Tuning a nanobody against an HPt domain protein

The surface this nanobody covered was a largely helical face of an HPt domain-containing protein from Rhodobacterales. It offered a nonpolar patch, including a tryptophan and a leucine, with charged side chains around the rim. All structures and outcomes here were computed, and none was checked by experiment.

Target sequence: MAPVERPAMNTAQIETLCCDLGPNAAEDVVCRAMEELAQRLCIIQRQASAGPQEDMHKGLKALAAIADQIGLCTLSRVAHDVMTCIEYGDRVAEAATLARLTRTGERSLTELWDISAFSL

Starting nanobody: QVQLQESGGGLVQPGGSLRLSCAASGFDVRTKVVGWFRQAPGKEREFVAASAAMVGRTNYADSVKGRFTISTDNAKNTVYLQMNSLNSGDTAVYYCAAGRLLNLRGFRNQDRLYWGQGTQVTVSS

Residues are numbered sequentially along each chain, without an antibody numbering scheme. In each round a script mutated the nanobody, and the variant was compared with the reference, the best design so far. Mutations carried forward only when a variant became the reference.

Round 1. Thr31→Asn in CDR1 came with Arg100→Tyr in CDR3. The threonine had rested against the target's Ala38 and Gln39, while the arginine touched target Cys31 and formed salt bridges with target Asp28 and Glu35. Predicted affinity decreased sharply, and the variant could not be placed reliably on the target. Losing a positive charge beside two acids was a plausible cause, though the mutations were not tested separately.

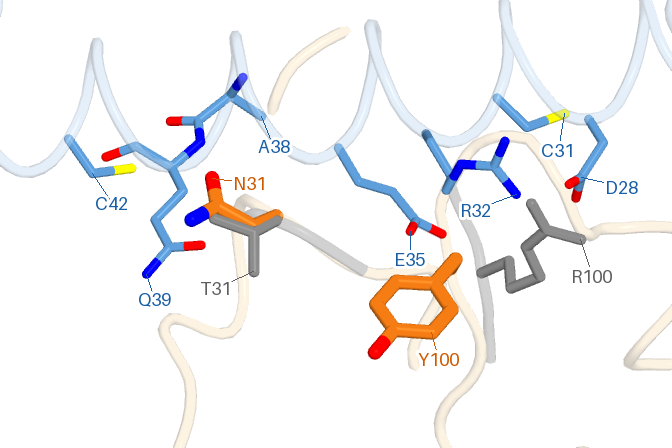
Thr31→Asn and Arg100→Tyr overlaid on the earlier pose near target Asp28, Glu35, Ala38 and Gln39, with old side chains gray, new ones orange and target residues blue. These views use one predicted model apiece and draw its polar contacts as dashes; a bond that most other predictions lack is treated as absent in the text.

Round 2. Leu102→Asn changed a CDR3 residue that lay against target Cys31. Predicted binding was improved, and the variant became the reference. The small, polar asparagine touched the same cysteine, so the contacts did not explain the gain.

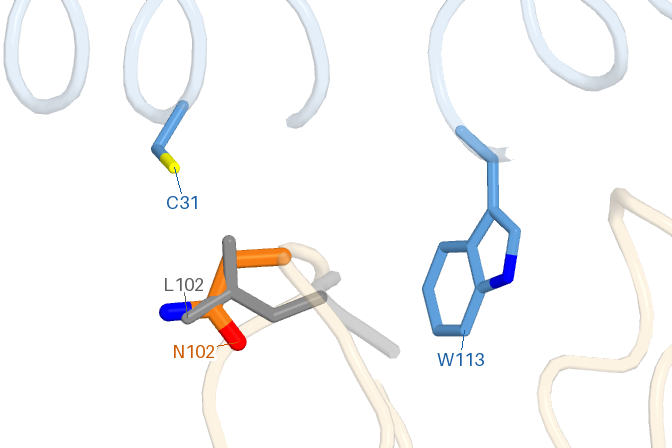
Leu102→Asn beside target Cys31 and Trp113.

Round 3. Thr31→Tyr, Met54→Asn and Arg100→Ser altered all three CDRs. Thr31 had met target Ala38 and Gln39, Met54 had lain against Ala38 and Leu109, and Arg100 had paired with the target's Asp28 and Glu35. Computed binding went down steeply, leaving no trustworthy pose. The variant gave up both a charge and a nonpolar side chain, and either loss, or the bulky tyrosine, could have been responsible.

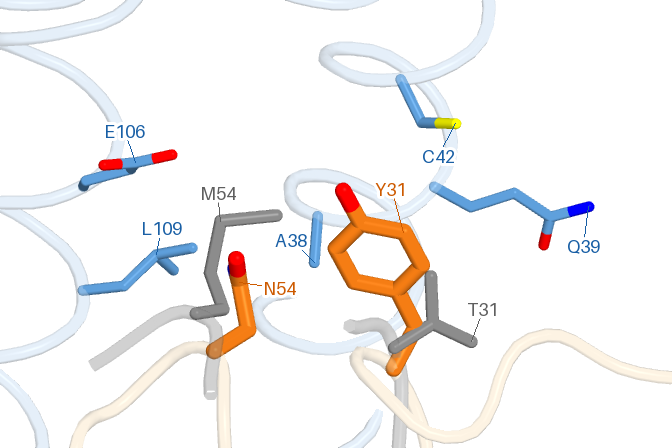
Thr31→Tyr and Met54→Asn near target Ala38, Gln39 and Leu109.

Round 4. Thr31→Leu was paired with Asn102→Phe, replacing residues that touched target Ala38 and Gln39, and target Cys31, respectively. Predicted affinity increased, and both mutations entered the reference. Leu31 additionally reached target Cys42, while the Phe102 ring spread across Cys31, Met34, Glu35, Leu109, Trp113 and Phe118. The binder's Ala50 and Asn59 also engaged target Leu120, although a backbone hydrogen bond from Leu101 to target Glu35 disappeared. Burying more nonpolar surface may have helped, but neither mutation could be credited alone.

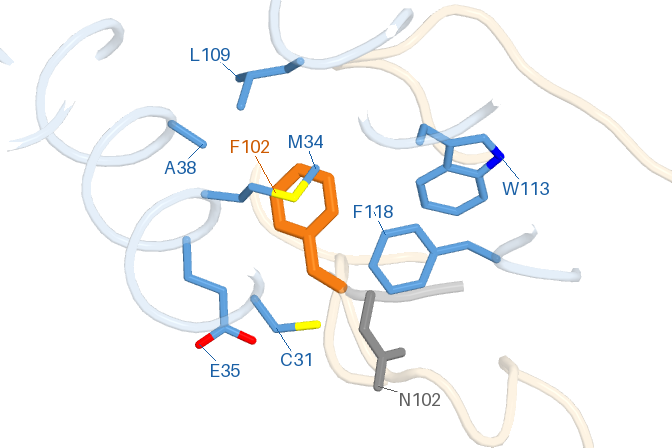
Asn102→Phe among target Cys31, Met34, Leu109, Trp113 and Phe118.

Round 5. Phe102→Gly removed the ring that spanned the target's nonpolar patch from Cys31 to Phe118. Predicted binding was essentially unchanged, and the reference stayed. Glycine only grazed the target, but the nanobody shifted, bringing its Val33 against target Trp113 and its Met54 against Leu41 and Cys42, while losing contacts with Leu120. This rearrangement may have compensated for the missing ring.

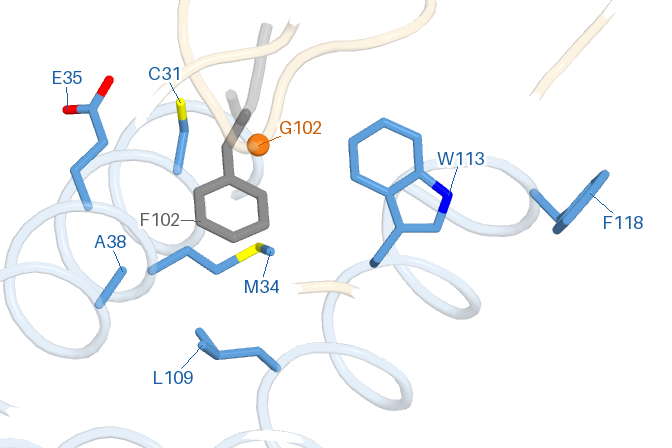
Phe102→Gly with target Met34, Leu109, Trp113 and Phe118.

Round 6. Phe102→Leu put a branched side chain in place of the same ring and its broad contacts. Computed binding fell a long way. Leucine reached target Cys31, Met34 and Trp113 but missed Glu35, Leu109 and Phe118, and the binder's Val33 and Ala50 let go of Leu120. Lost contact alone could not explain this, since glycine had been tolerated. Perhaps leucine fitted the patch poorly yet was too bulky to allow the shift seen with glycine.

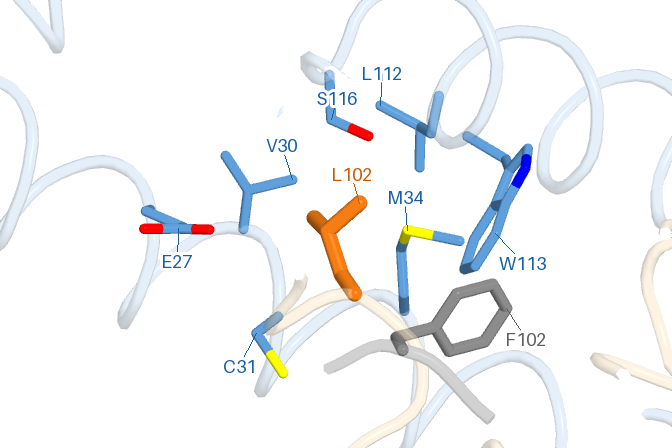
Phe102→Leu near target Cys31, Met34 and Trp113.

Round 7. Arg108→Ser shortened a CDR3 side chain that leaned on Leu120, the target's C-terminal residue. Predicted binding was reduced, so arginine stayed. Serine hardly reached the leucine, and the binder's Ala50 lost touch with it too. Arginine's long aliphatic stem probably helped hold the target's tail in place.

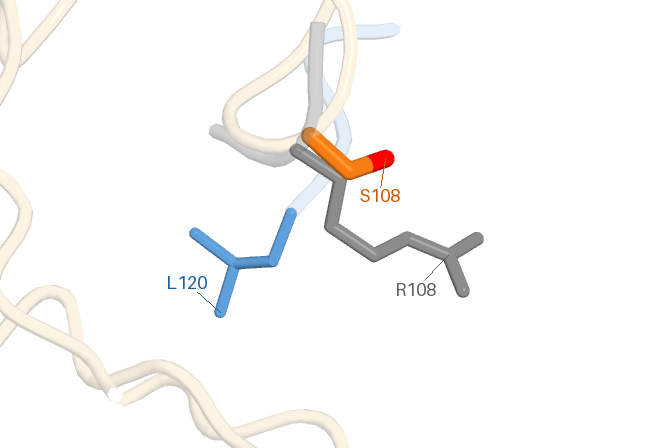
Arg108→Ser next to target Leu120.

Round 8. Met54→Asn, Asn103→Tyr and Arg108→Ile were made together. Met54 had covered target Ala38 and Leu109, Asn103 had only brushed Phe118, and Arg108 had supported Leu120. The combination was expected to reduce affinity greatly, and no dependable pose emerged. A polar amide was probably a poor substitute for methionine between nonpolar neighbors, though the other mutations may have contributed.

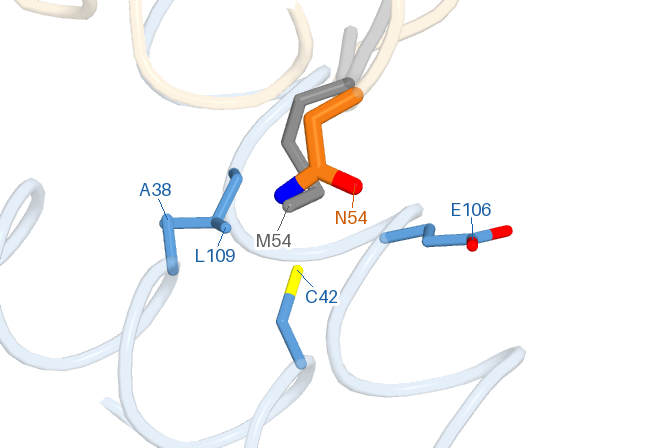
Met54→Asn near target Ala38 and Leu109.

Round 9. Leu31→Thr restored the original CDR1 residue, alongside Leu104→Arg and Arg112→Asp in CDR3. Leu31 had touched target Ala38, Gln39 and Cys42, and Leu104 had touched Glu27, Cys31, Ser116 and Phe118, while Arg112 had no lasting target contact. Predicted affinity increased, and all three were carried into the new reference. Arg104 formed a salt bridge with target Glu27, Thr31 kept only Gln39, and Asp112 made no stable contact. The new charge pair on the acidic rim was an attractive explanation, but it was not isolated.

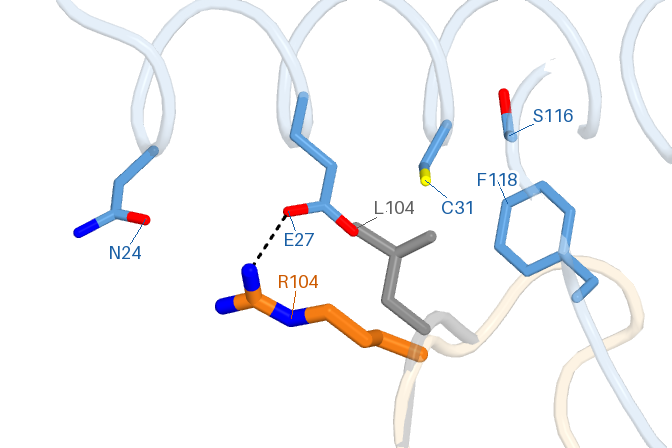
Leu104→Arg near target Glu27, Cys31 and Phe118.

Round 10. Val33→Ile added a methylene group to a CDR1 residue in contact with target Leu120. Computed binding held about level, and valine was retained. Isoleucine kept that contact, while the binder's Met54 picked up target Glu106. The two similar, branched side chains apparently did the same job.

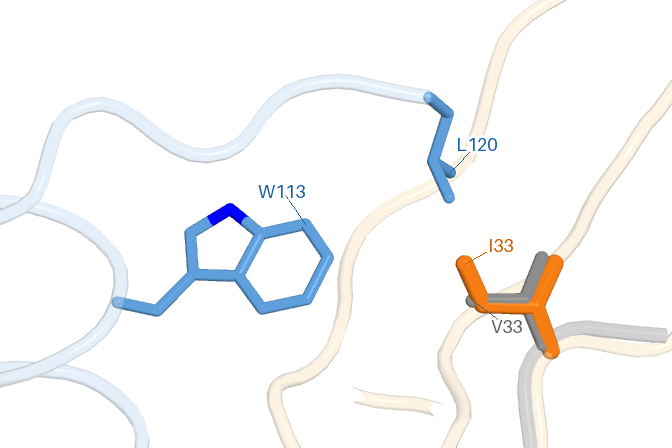
Val33→Ile with target Trp113 and Leu120.

Round 11. Val33→Ile was combined with Phe102→Gly, changing both a contact with target Leu120 and the ring lying across Met34, Trp113 and their neighbors. Predicted binding remained about the same, as did the reference. Ile33 now met target Trp113. The binder's Arg104 traded its Glu27 salt bridge for a hydrogen bond to the Trp113 backbone, Arg100 paired with target Asp28, and the Val55 backbone bonded to target Thr110. Other contacts again seemed to make up for the ring.

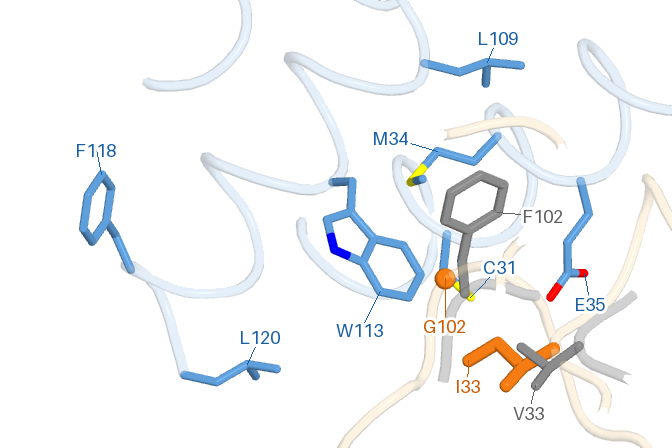
Phe102→Gly and Val33→Ile near target Met34, Trp113 and Leu120.

Round 12. Met54→Ile and Arg57→Phe in CDR2 accompanied Asn103→Tyr. Met54 had touched target Ala38 and Leu109, Arg57 had lain on Trp113 while pairing with Asp114, and Asn103 had skimmed Phe118. Predicted affinity dropped heavily. Ile54 kept both partners, Phe57 touched Trp113 and Leu120, and Tyr103 hydrogen-bonded to Glu27. However, the Asp114 salt bridge was gone, as was the binder's Arg108 contact with Leu120, and these losses may have outweighed the additions.

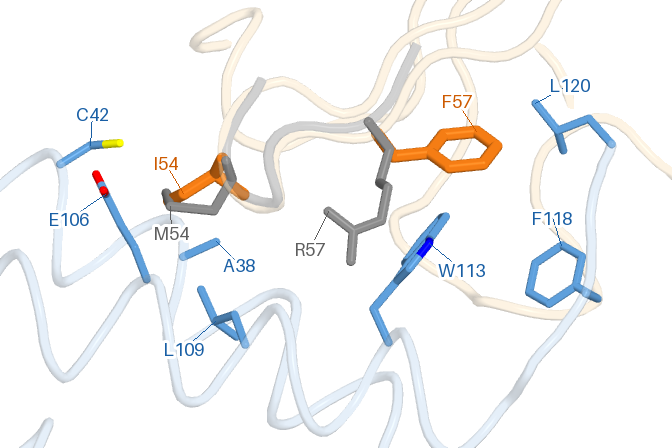
Met54→Ile and Arg57→Phe near target Ala38, Leu109, Trp113 and Leu120.

Round 13. Val55→Ser in CDR2 joined Leu101→Ile and Asn103→Gly. Val55 had nestled against target Leu109, Thr110 and Trp113, whereas Leu101 made only glancing contact with Glu35, Ala38 and Trp113, and Asn103 with Phe118. Predicted binding was severely reduced, and the nanobody's position was left uncertain. Losing valine's nonpolar fit was one suspect, and a loop loosened by glycine was another.

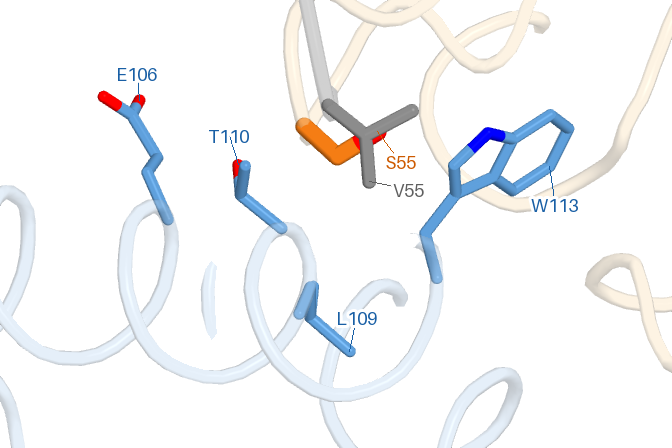
Val55→Ser beside target Leu109, Thr110 and Trp113.

Round 14. Val33→Tyr, Val55→Ser and Arg100→Lys replaced residues that met, in turn, target Leu120, the Leu109–Trp113 stretch and Glu35. Computed binding went down by a wide margin. In a shifted pose, Tyr33 moved onto target Trp113, and Ser55 hydrogen-bonded to the Leu109 backbone and to Thr110. Lys100 touched target Cys31 but made no salt bridge, and the binder's Phe102 lost Glu35 and Phe118. The new hydrogen bonds apparently could not offset the disruption, and keeping a positive charge did not preserve arginine's pairing.

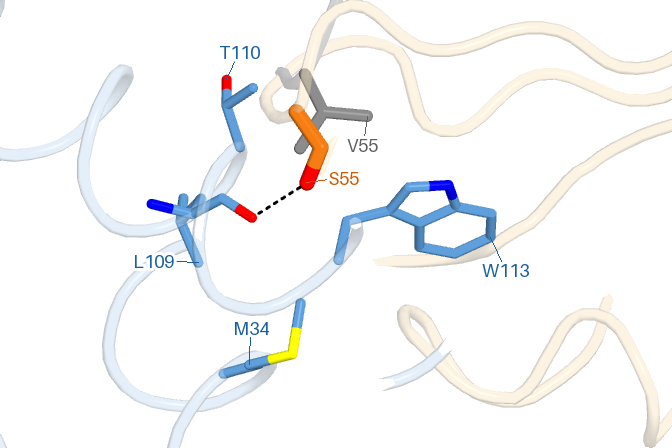
Val55→Ser with target Met34, Leu109, Thr110 and Trp113.

Round 15. Thr31→Ile, Arg100→His and Arg108→Met changed residues touching target Gln39, Glu35 and Leu120, respectively. The trio was expected to reduce affinity drastically, and it yielded no credible pose. Histidine, shorter and mostly uncharged, was unlikely to sustain the Glu35 salt bridge, although its share of the loss was unknown.

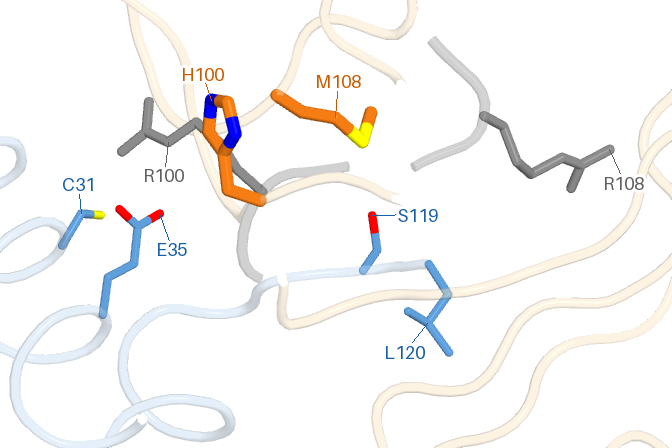
Arg108→Met and Arg100→His overlaid on the earlier pose, near target Glu35 and Leu120.

Round 16. Phe102→Leu and Arg104→Leu replaced the ring on the nonpolar patch and the salt bridge to target Glu27. Predicted affinity decreased markedly. Leu102 retained only target Cys31, Met34 and Phe118, Leu104 found no steady partner, and the binder's Val33 and Arg108 both left Leu120. Since Phe102→Leu alone had caused a large drop in round 6, it could have accounted for much of this one.

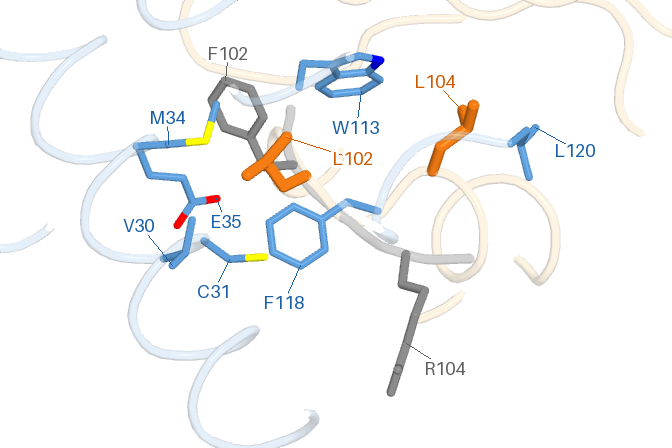
Phe102→Leu and Arg104→Leu near target Cys31, Met34 and Phe118.

Round 17. The binder's Asp28→Ile, Ala50→Leu and Phe102→Leu altered its contacts with target Cys42, Leu120 and the nonpolar patch, respectively. Computed binding was far lower. Ile28 still touched Cys42, but Leu50 had no stable contact and Leu102 kept only Met34 and Leu109. The binder's Val33 and Asn59 lost Leu120, and its Lys32 took over the Glu35 salt bridge from Arg100. Leucine at 102 was again a likely contributor, and the larger residue at 50 may have crowded out the target's tail.

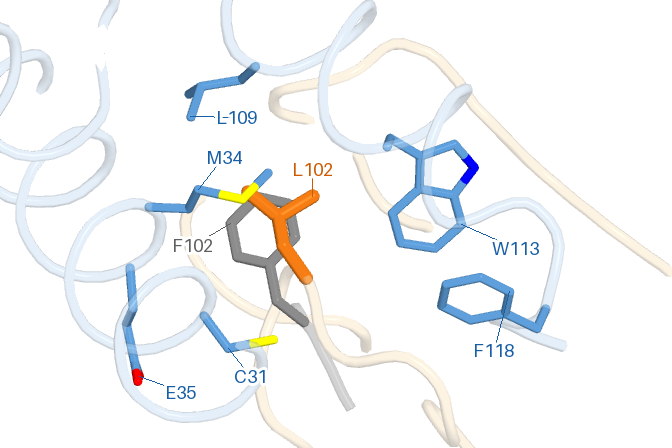
Phe102→Leu among target Met34, Leu109, Trp113 and Phe118.

The best design overall came from round 9 and differed from the start by Leu102→Phe, Leu104→Arg and Arg112→Asp. Its predicted binding was far better than the starting nanobody's, though the modelled interface was only moderately confident.

Final nanobody: QVQLQESGGGLVQPGGSLRLSCAASGFDVRTKVVGWFRQAPGKEREFVAASAAMVGRTNYADSVKGRFTISTDNAKNTVYLQMNSLNSGDTAVYYCAAGRLFNRRGFRNQDDLYWGQGTQVTVSS

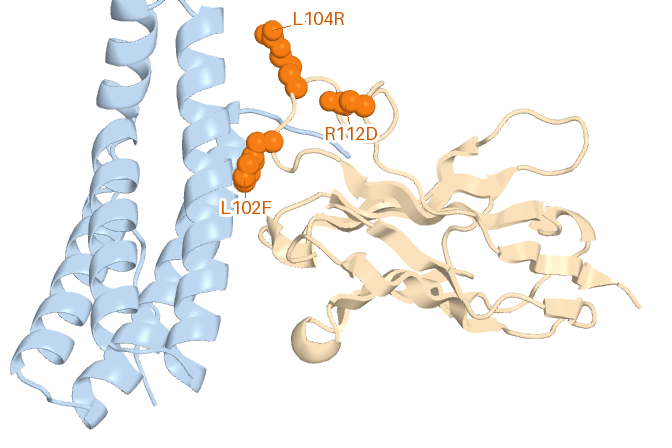
The final complex, with the target pale blue, the binder pale orange and side chains that differ from the start as orange spheres.

The predictions favored nonpolar cover for the middle of this face. The binder's Ala52, Met54 and Val55 covered target Ala38, Leu109 and Trp113, with Phe102 extending across Met34 and Phe118. Glycine could stand in at 102 with rearranged contacts, but leucine there was consistently disfavored. Variants with polar residues at 54 or 55 fared poorly, always alongside other mutations.

Around the rim, the predictions favored long, positive side chains: the binder's Arg30, Arg57, Arg100 and Arg104 paired with target Glu106, Asp114, Glu35 and Glu27, respectively. Every variant replacing Arg100 lost heavily in predicted affinity, though none changed it alone. The target's terminal Leu120 was cradled by the binder's Val33, Ala50, Asn59, Phe107 and Arg108, with isoleucine tolerated at 33. On these predictions, a designer would keep that cradle and the arginines, and avoid serine at 108, leucine at 102 and polar swaps on the nonpolar patch.